# Fitting a helical minibinder to a methyltransferase DNA-binding domain

A surface that mixes arginines and other polar groups with exposed hydrophobic side chains poses a chemical problem. A binder must cover the greasy parts while replacing the water it strips from the polar ones. The target here was such a surface, on the methylated-DNA-[protein]-cysteine S-methyltransferase DNA binding domain-containing protein of Arenivirga flava.

Target sequence: MPARASARPAPSPDAGPFEEPQPDDAEDFAGRVHELVVEIPPGRTMTYGEIAAALGSRASRMVGQVMSHSGGTLPWWRVVRSGGHPPLGHEEAALPHYEAEGTPVVPAGTIAGYRVDVARARWTPEG

Starting binder, 69 residues: DELMEIFVEGLLPMSVPQLKKQLKVIRKMERALKREMKRNGPTKESEAMLDFLDEYEGTTEPRIHYLEQ

Backbone model:
């Protein structure tokens, strides 16, 4: 069977940019975040904003909420903040993963001292 | 950007009550900005500020969740 038959309808892209998901949509949103994050290949990353946009949302903070509540079993280090910064406070835990996967990192003037090189690491589901 | 990282690094030493106070300030700023955009229309500058506040909120709130565990 073609994969098209298993796809769930996405939220309308014409919904207002400030509209937050409804309770049932919030549960579906979390599932969609999980599905996308598990597809990010080793050595590649997406930002919170890129994940939100792929799911039809402008609210990257919602992706952050999902990851903080249920992201522990996911490849969470592959989801980075704008500019390639690992999740705040988890930079030491993330680094061995980047080293193991060959994720490109560069020096940064932050407390962590490094960030992911998003231009090289960026992954999109269709590219 | 460098400005975002200055703000988010400032969250690291904050207690849970301080973070909750910060979160309330962020949300108040977001509401005020959204009202301005509704009244006068969005601009490149207002959209960028809203994106900044969204990311700052999205970093602050998970920090609270982590520390409350």

All structures and all changes in binding were computational predictions, and none was checked by experiment.

At the start, binder helix 1 lay against target R81, H85, L88, T110 and I111, and helix 2 touched target F18. Helix 3 ran past target R61, Q65, S68, H69 and H90. A script chose the mutations, making each mutant from the running best.

## 1. Position 50

Changing L to W at position 50, in helix 3, was predicted to stabilize the complex. The leucine had packed against target F18, whereas the tryptophan rested on neighbouring P17, and binder D54 gained packing against target S60. A broad indole makes a good partner for a proline ring, which may explain the gain. This mutant became the running best.

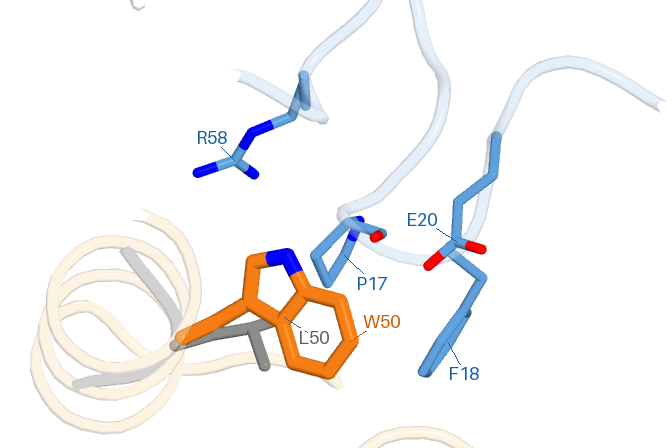
L to W at binder position 50 near target P17, F18, E20 and R58, with the old side chain gray, the new one orange and target residues blue. These views use one predicted model apiece and draw its polar contacts as dashes; only those that persist from model to model count as bonds in the text.

## 2. Positions 61 and 65

Together, E to Y at position 61 and H to F at position 65 were predicted to destabilize the complex greatly. Binder Y61 still packed on target Q65 but lacked the glutamate's hydrogen bond to it. Binder F65 kept the histidine's contact with target S68 and lost the one with H69, while binder T59 left target L88. The new rings apparently fitted poorly in this setting, and the pair was dropped.

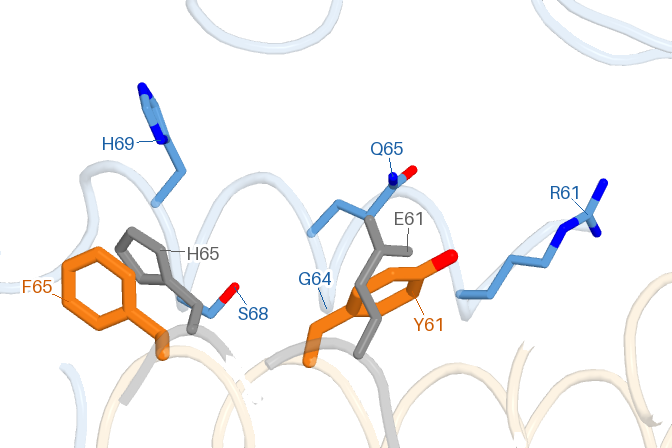
E to Y at binder position 61 and H to F at 65, with target R61, G64, Q65, S68 and H69.

## 3. Positions 47, 55, 57 and 63

This mutant combined E to D at position 47, E to K at 55, E to W at 57 and R to I at 63. It was predicted to destabilize the complex severely and was discarded. No reliable binding geometry emerged, so only the old contacts offered clues. Binder E55 had hydrogen-bonded to the backbone of target S82, and E57 had formed a salt bridge with target R61, while positions 47 and 63 only grazed the target. Removing acids beside a basic surface was a plausible cause.

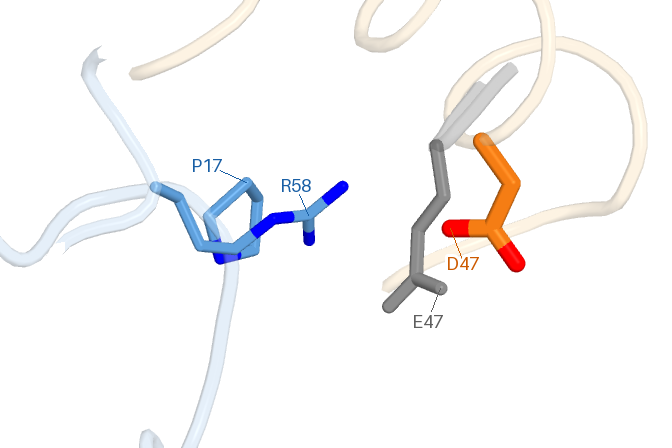
E to D at binder position 47, laid onto the earlier design's pose, with target P17 and R58.

## 4. Positions 62 and 63

A large predicted destabilization followed P to K at position 62 with R to K at 63. Binder P62 had packed on target S68, and R63 had brushed target L88 and G89. The mutant could not be placed with confidence and was set aside. Extra positive charge may have been unwelcome near the target's arginines, though neither mutation was isolated.

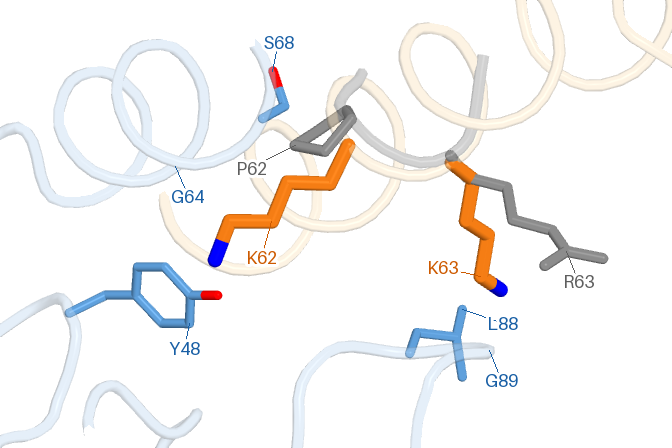
P to K at binder position 62 and R to K at 63, laid onto the earlier design's pose, with target Y48, G64, S68, L88 and G89.

## 5. Position 58

On its own, G to M at position 58 was predicted to destabilize the complex strongly. The glycine had hardly touched target R61 and G64, whereas the methionine reached target Y48, S60, R61 and R81. Binder D54 lost its packing on target S60. The contacts did not explain so large a penalty, and the running best kept its glycine.

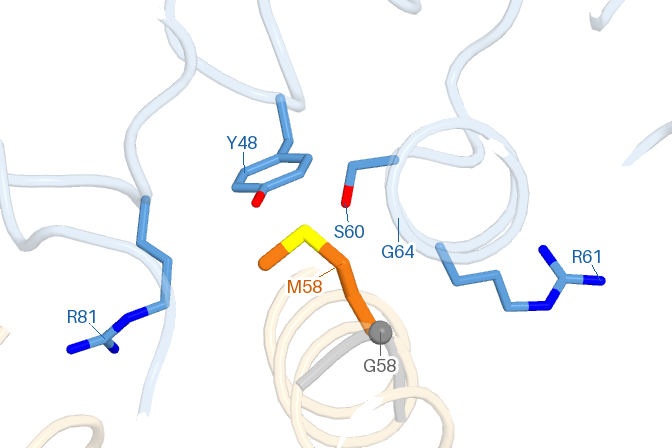
G to M at binder position 58, with target Y48, S60, R61, G64 and R81.

## 6. Positions 8, 55, 57 and 66

The mutations V to L at position 8, E to R at both 55 and 57, and Y to S at 66 were predicted to leave the complex far less stable. The mutant had no dependable pose and was rejected. Binder V8 had packed on target L88, and Y66 on target H90. Charge reversal was a likely contributor, since it put an arginine where binder E57 had paired with target R61.

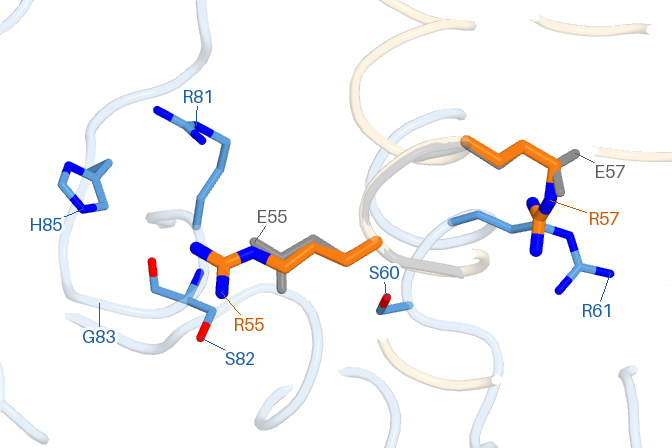
E to R at binder positions 55 and 57, laid onto the earlier design's pose, with target S60, R61, R81, S82, G83 and H85.

## 7. Position 37

With M to F at position 37, in helix 2, the predicted stability of the complex was essentially unchanged. The methionine had packed on target P17 in the running best, and the phenylalanine packed on F18 instead. One hydrophobic contact seemed to substitute for another, and the methionine stayed.

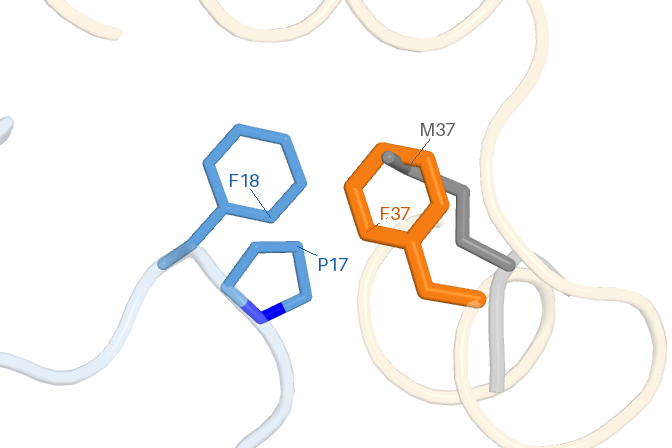
M to F at binder position 37, with target P17 and F18.

## 8. Position 63

The single mutation R to Y at position 63 was predicted to destabilize the complex sharply. The arginine had made only glancing contact with target L88 and G89, yet the mutant had no trustworthy pose. Such slight contacts could not account for the result. The mutation was not kept.

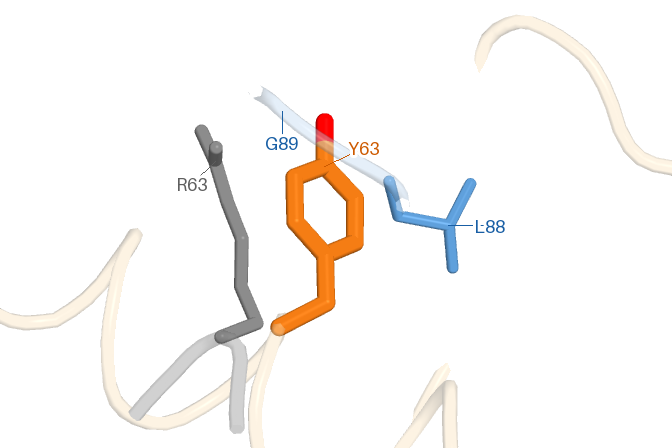
R to Y at binder position 63, with target L88 and G89.

## 9. Position 61

Tested alone, E to Y at position 61 was predicted to make the complex much less stable. The tyrosine packed on target G64 and Q65 but gave up the hydrogen bond to Q65. Binder H65 gained a hydrogen bond to the backbone of target S68, while binder E55 left target S82 and binder T59 left target L88. These distant losses suggested that helix 3 had shifted to accommodate the ring. The running best stood.

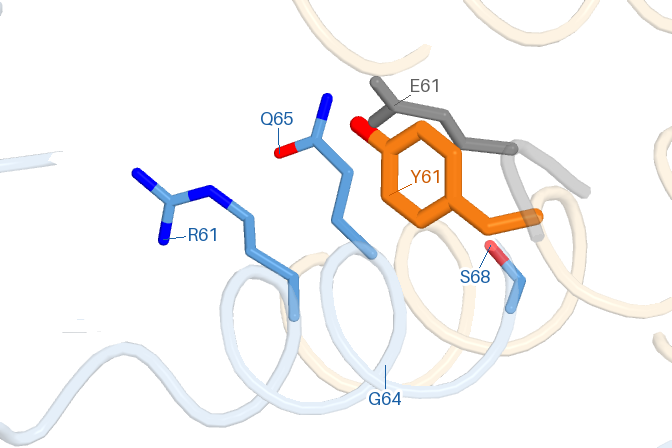
E to Y at binder position 61, with target R61, G64, Q65 and S68.

## 10. Position 55

Changing E to Q at position 55 was predicted to destabilize the complex. The glutamate had packed on target S82 and hydrogen-bonded to its backbone, whereas the glutamine only skimmed target S60 and S82. Because the two side chains are nearly the same size, the comparison pointed to the charged carboxylate as the useful feature. The glutamate was retained.

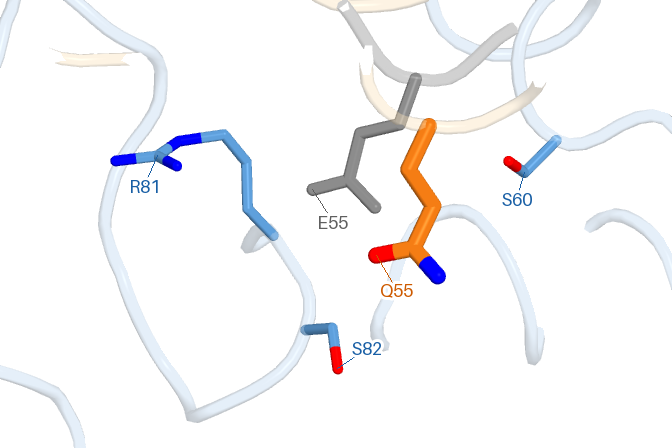
E to Q at binder position 55, with target S60, R81 and S82.

## 11. Positions 5, 27, 55 and 62

Combining E to K at position 5, R to Y at 27, E to S at 55 and P to E at 62 gave a steep predicted loss of stability. No convincing pose was found, and the mutant was dropped. Binder E5 had formed a salt bridge with target R81 and packed on H85 and T110, so a lysine there could have turned attraction into repulsion. The E55 carboxylate and the P62 ring were also gone, while binder R27 had had no lasting target contact.

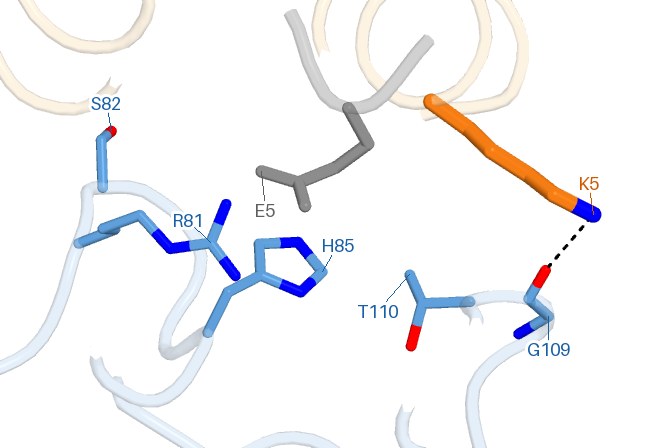
E to K at binder position 5, with target R81, S82, H85, G109 and T110.

## 12. Positions 5, 51, 55 and 61

The mutant with E to N at position 5, D to Q at 51, E to Q at 55 and E to S at 61 was predicted to destabilize the complex heavily. It too lacked a credible pose and was discarded. Binder E5 and D51 had formed salt bridges with target R81 and R58 respectively, and binder E55 and E61 had made hydrogen bonds. Neutral polar groups apparently could not replace these acids as a set, even without any charge reversal.

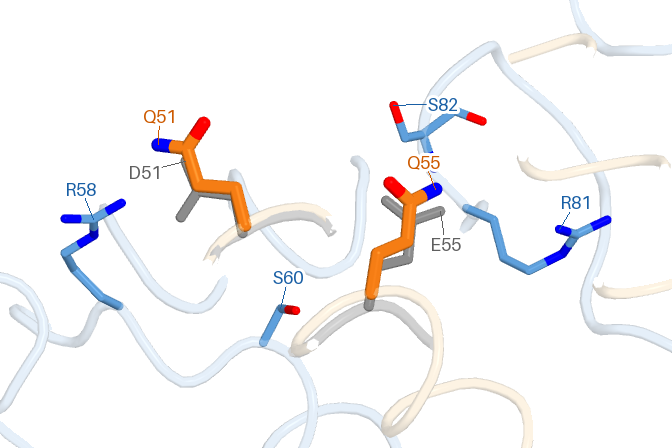
E to Q at binder position 55 and D to Q at 51, laid onto the earlier design's pose, with target R58, S60, R81 and S82.

## 13. Positions 58 and 62

Pairing G to N at position 58 with P to L at 62 was predicted to destabilize the complex. Binder N58 packed on target R61, and L62 reached target Y48 and G64 in place of the proline's partner, S68. Binder W50 and R63 gained contacts, but packing was lost between binder E9 and target T110, binder L11 and target L88, and binder H65 and target H69. Those losses may have outweighed the gains, and neither mutation was kept.

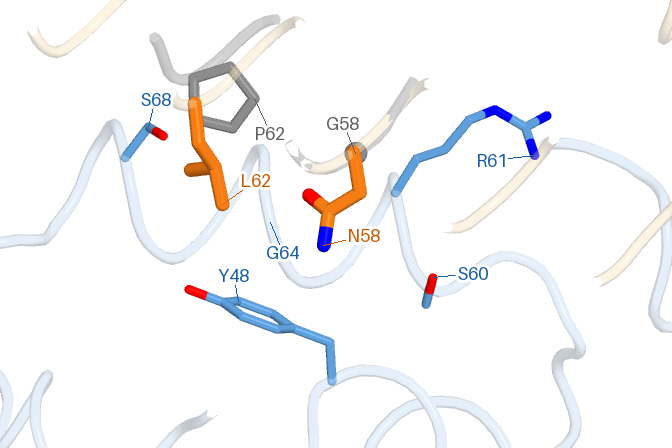
P to L at binder position 62 and G to N at 58, with target Y48, S60, R61, G64 and S68.

## 14. Positions 61, 62, 63 and 65

Made together, E to Y at position 61, P to M at 62, R to Y at 63 and H to F at 65 were predicted to stabilize the complex. All were carried into the new running best.

Binder Y61 packed on target Q65 and H69, and its hydrogen bond to H69 replaced the glutamate's bond to Q65. Binder M62 left target S68 for Y48, G64 and P87. Binder Y63 packed on target L88, which the arginine had only brushed, and binder F65 preserved the contacts with target S68 and H69. Binder Y66 gained packing and a backbone hydrogen bond at target G89.

Each aromatic mutation had been unfavorable in an earlier setting. Proline lacks a backbone NH and distorts helices, so replacing it may have let the rings settle together. Methionine was never tested alone there, however, so the credit belonged to the combination.

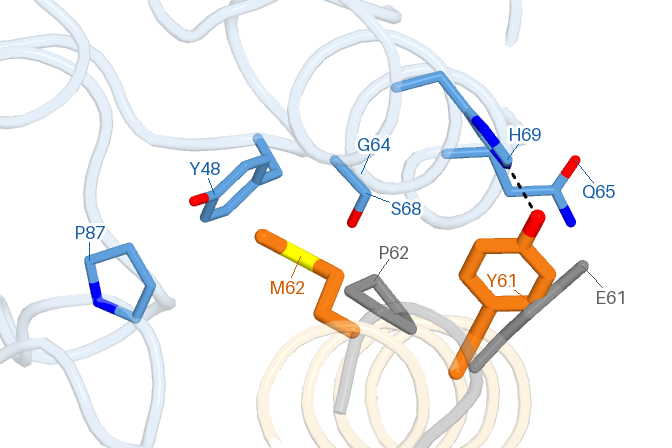
P to M at binder position 62 and E to Y at 61, with target Y48, G64, Q65, S68, H69 and P87.

## 15. Positions 27, 62, 65 and 66

Predicted stability fell markedly with R to V at position 27, M to N at 62, F to L at 65 and Y to H at 66. Binder N62 hydrogen-bonded to target S68 and still touched G64, but lost Y48 and P87. Binder L65 scarcely reached target S68 and H69, and V27 lost the arginine's faint contact with target Q65. Binder H66 kept the tyrosine's contacts and added a hydrogen bond to target H90. The new hydrogen bonds apparently did not repay the lost packing, and the mutant was rejected.

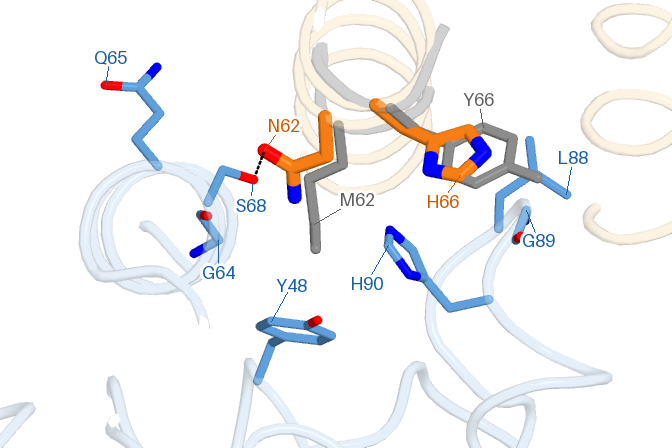
M to N at binder position 62 and Y to H at 66, with target Y48, G64, Q65, S68, L88, G89 and H90.

## 16. Positions 58 and 64

G to M at position 58, joined by I to K at 64, was predicted to stabilize the complex, and the pair entered the running best. Where glycine had only grazed target R61, binder M58 packed on target Y48, S60, R61 and G64. Binder V8 gained contact with target R81, and binder M62 lost target P87. Position 64 had no persistent target contact with either side chain.

The same methionine had been strongly unfavorable in mutant 5. The remodelled helix 3 may now have accommodated it, although an indirect effect of the lysine could not be excluded.

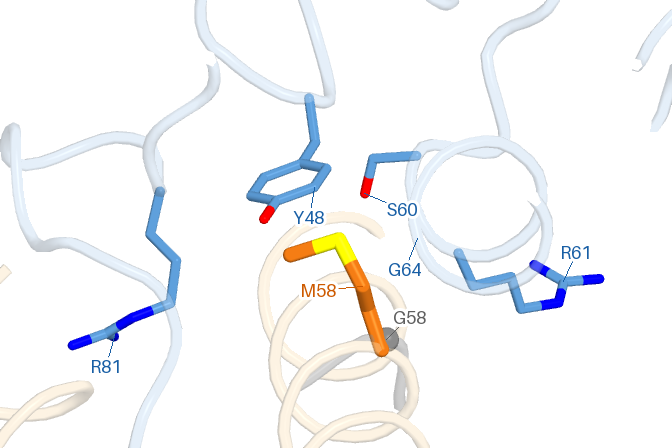
G to M at binder position 58, with target Y48, S60, R61, G64 and R81.

## 17. Positions 9, 12, 55 and 57

The set E to G at position 9, L to M at 12, E to D at 55 and E to Q at 57 was predicted to destabilize the complex and was not adopted. Binder G9 lost the glutamate's packing on target T110 and I111 and its hydrogen bond to the I111 backbone. Binder M12 kept target L88 and added I111.

Binder E55 had by now formed a salt bridge with target R81, which the shorter aspartate did not make. Binder Q57 still packed on target R61 but could form no salt bridge, although binder E30 gained one there. The lost polar contacts probably mattered, with no single mutation isolated.

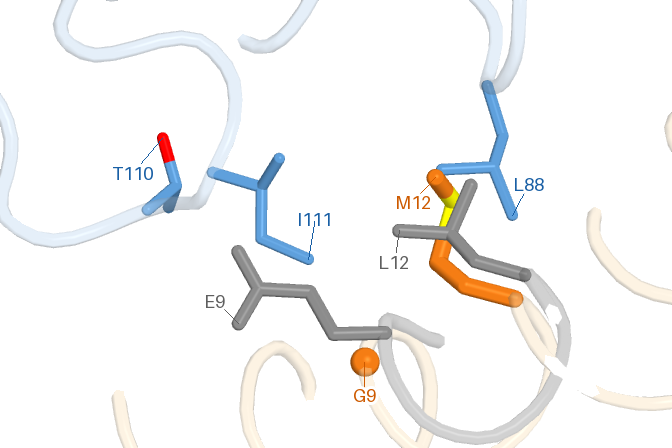
L to M at binder position 12 and E to G at 9, with target L88, T110 and I111.

## What this target wants from a binder

The best design overall was mutant 16, which carried W50, M58, Y61, M62, Y63, K64 and F65. Its complex was predicted to be far more stable than the starting one, and its interface was modelled with confidence.

Final binder: DELMEIFVEGLLPMSVPQLKKQLKVIRKMERALKREMKRNGPTKESEAMWDFLDEYEMTTYMYKFYLEQ

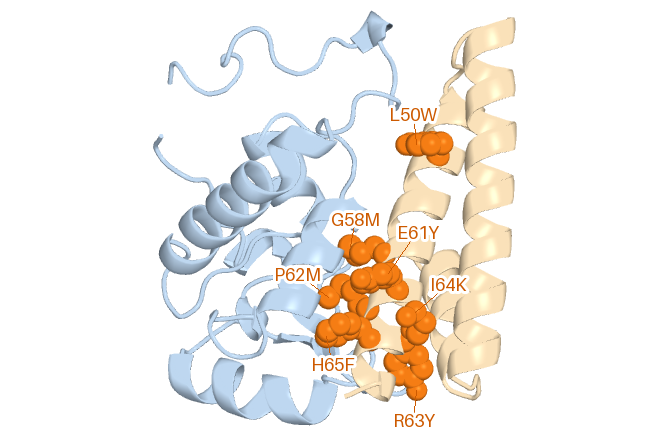
The whole final complex, with the target pale blue, the binder pale orange and side chains that differ from the start as orange spheres.

The predictions favored acids facing the target's arginines: binder E5 and E55 at target R81, binder D51 at target R58, and binder D54 and E57 at target R61. The evidence was most direct at position 55, where glutamate seemed to supply both charge and reach. Binder E9 tied helix 1 to the backbone of target I111.

Between these polar anchors, the predictions favored close packing. Binder V8, L11, L12, T59 and Y63 surrounded target L88, and methionines at binder positions 58 and 62 covered target Y48 and G64. Rings at binder positions 61 and 65 met target H69, and binder Y66 met target G89 and H90. Tryptophan was favored at binder position 50 when introduced, although it was not among the final steady contacts.

The predictions argued against neutralizing or reversing the anchoring acids, and against trading the packing of helix 3 for smaller or more polar side chains. They also disfavored adding bulk singly at binder positions 58, 61 or 63 while P62 remained. Those larger side chains were favored only in combination, once the neighbouring residues had changed too.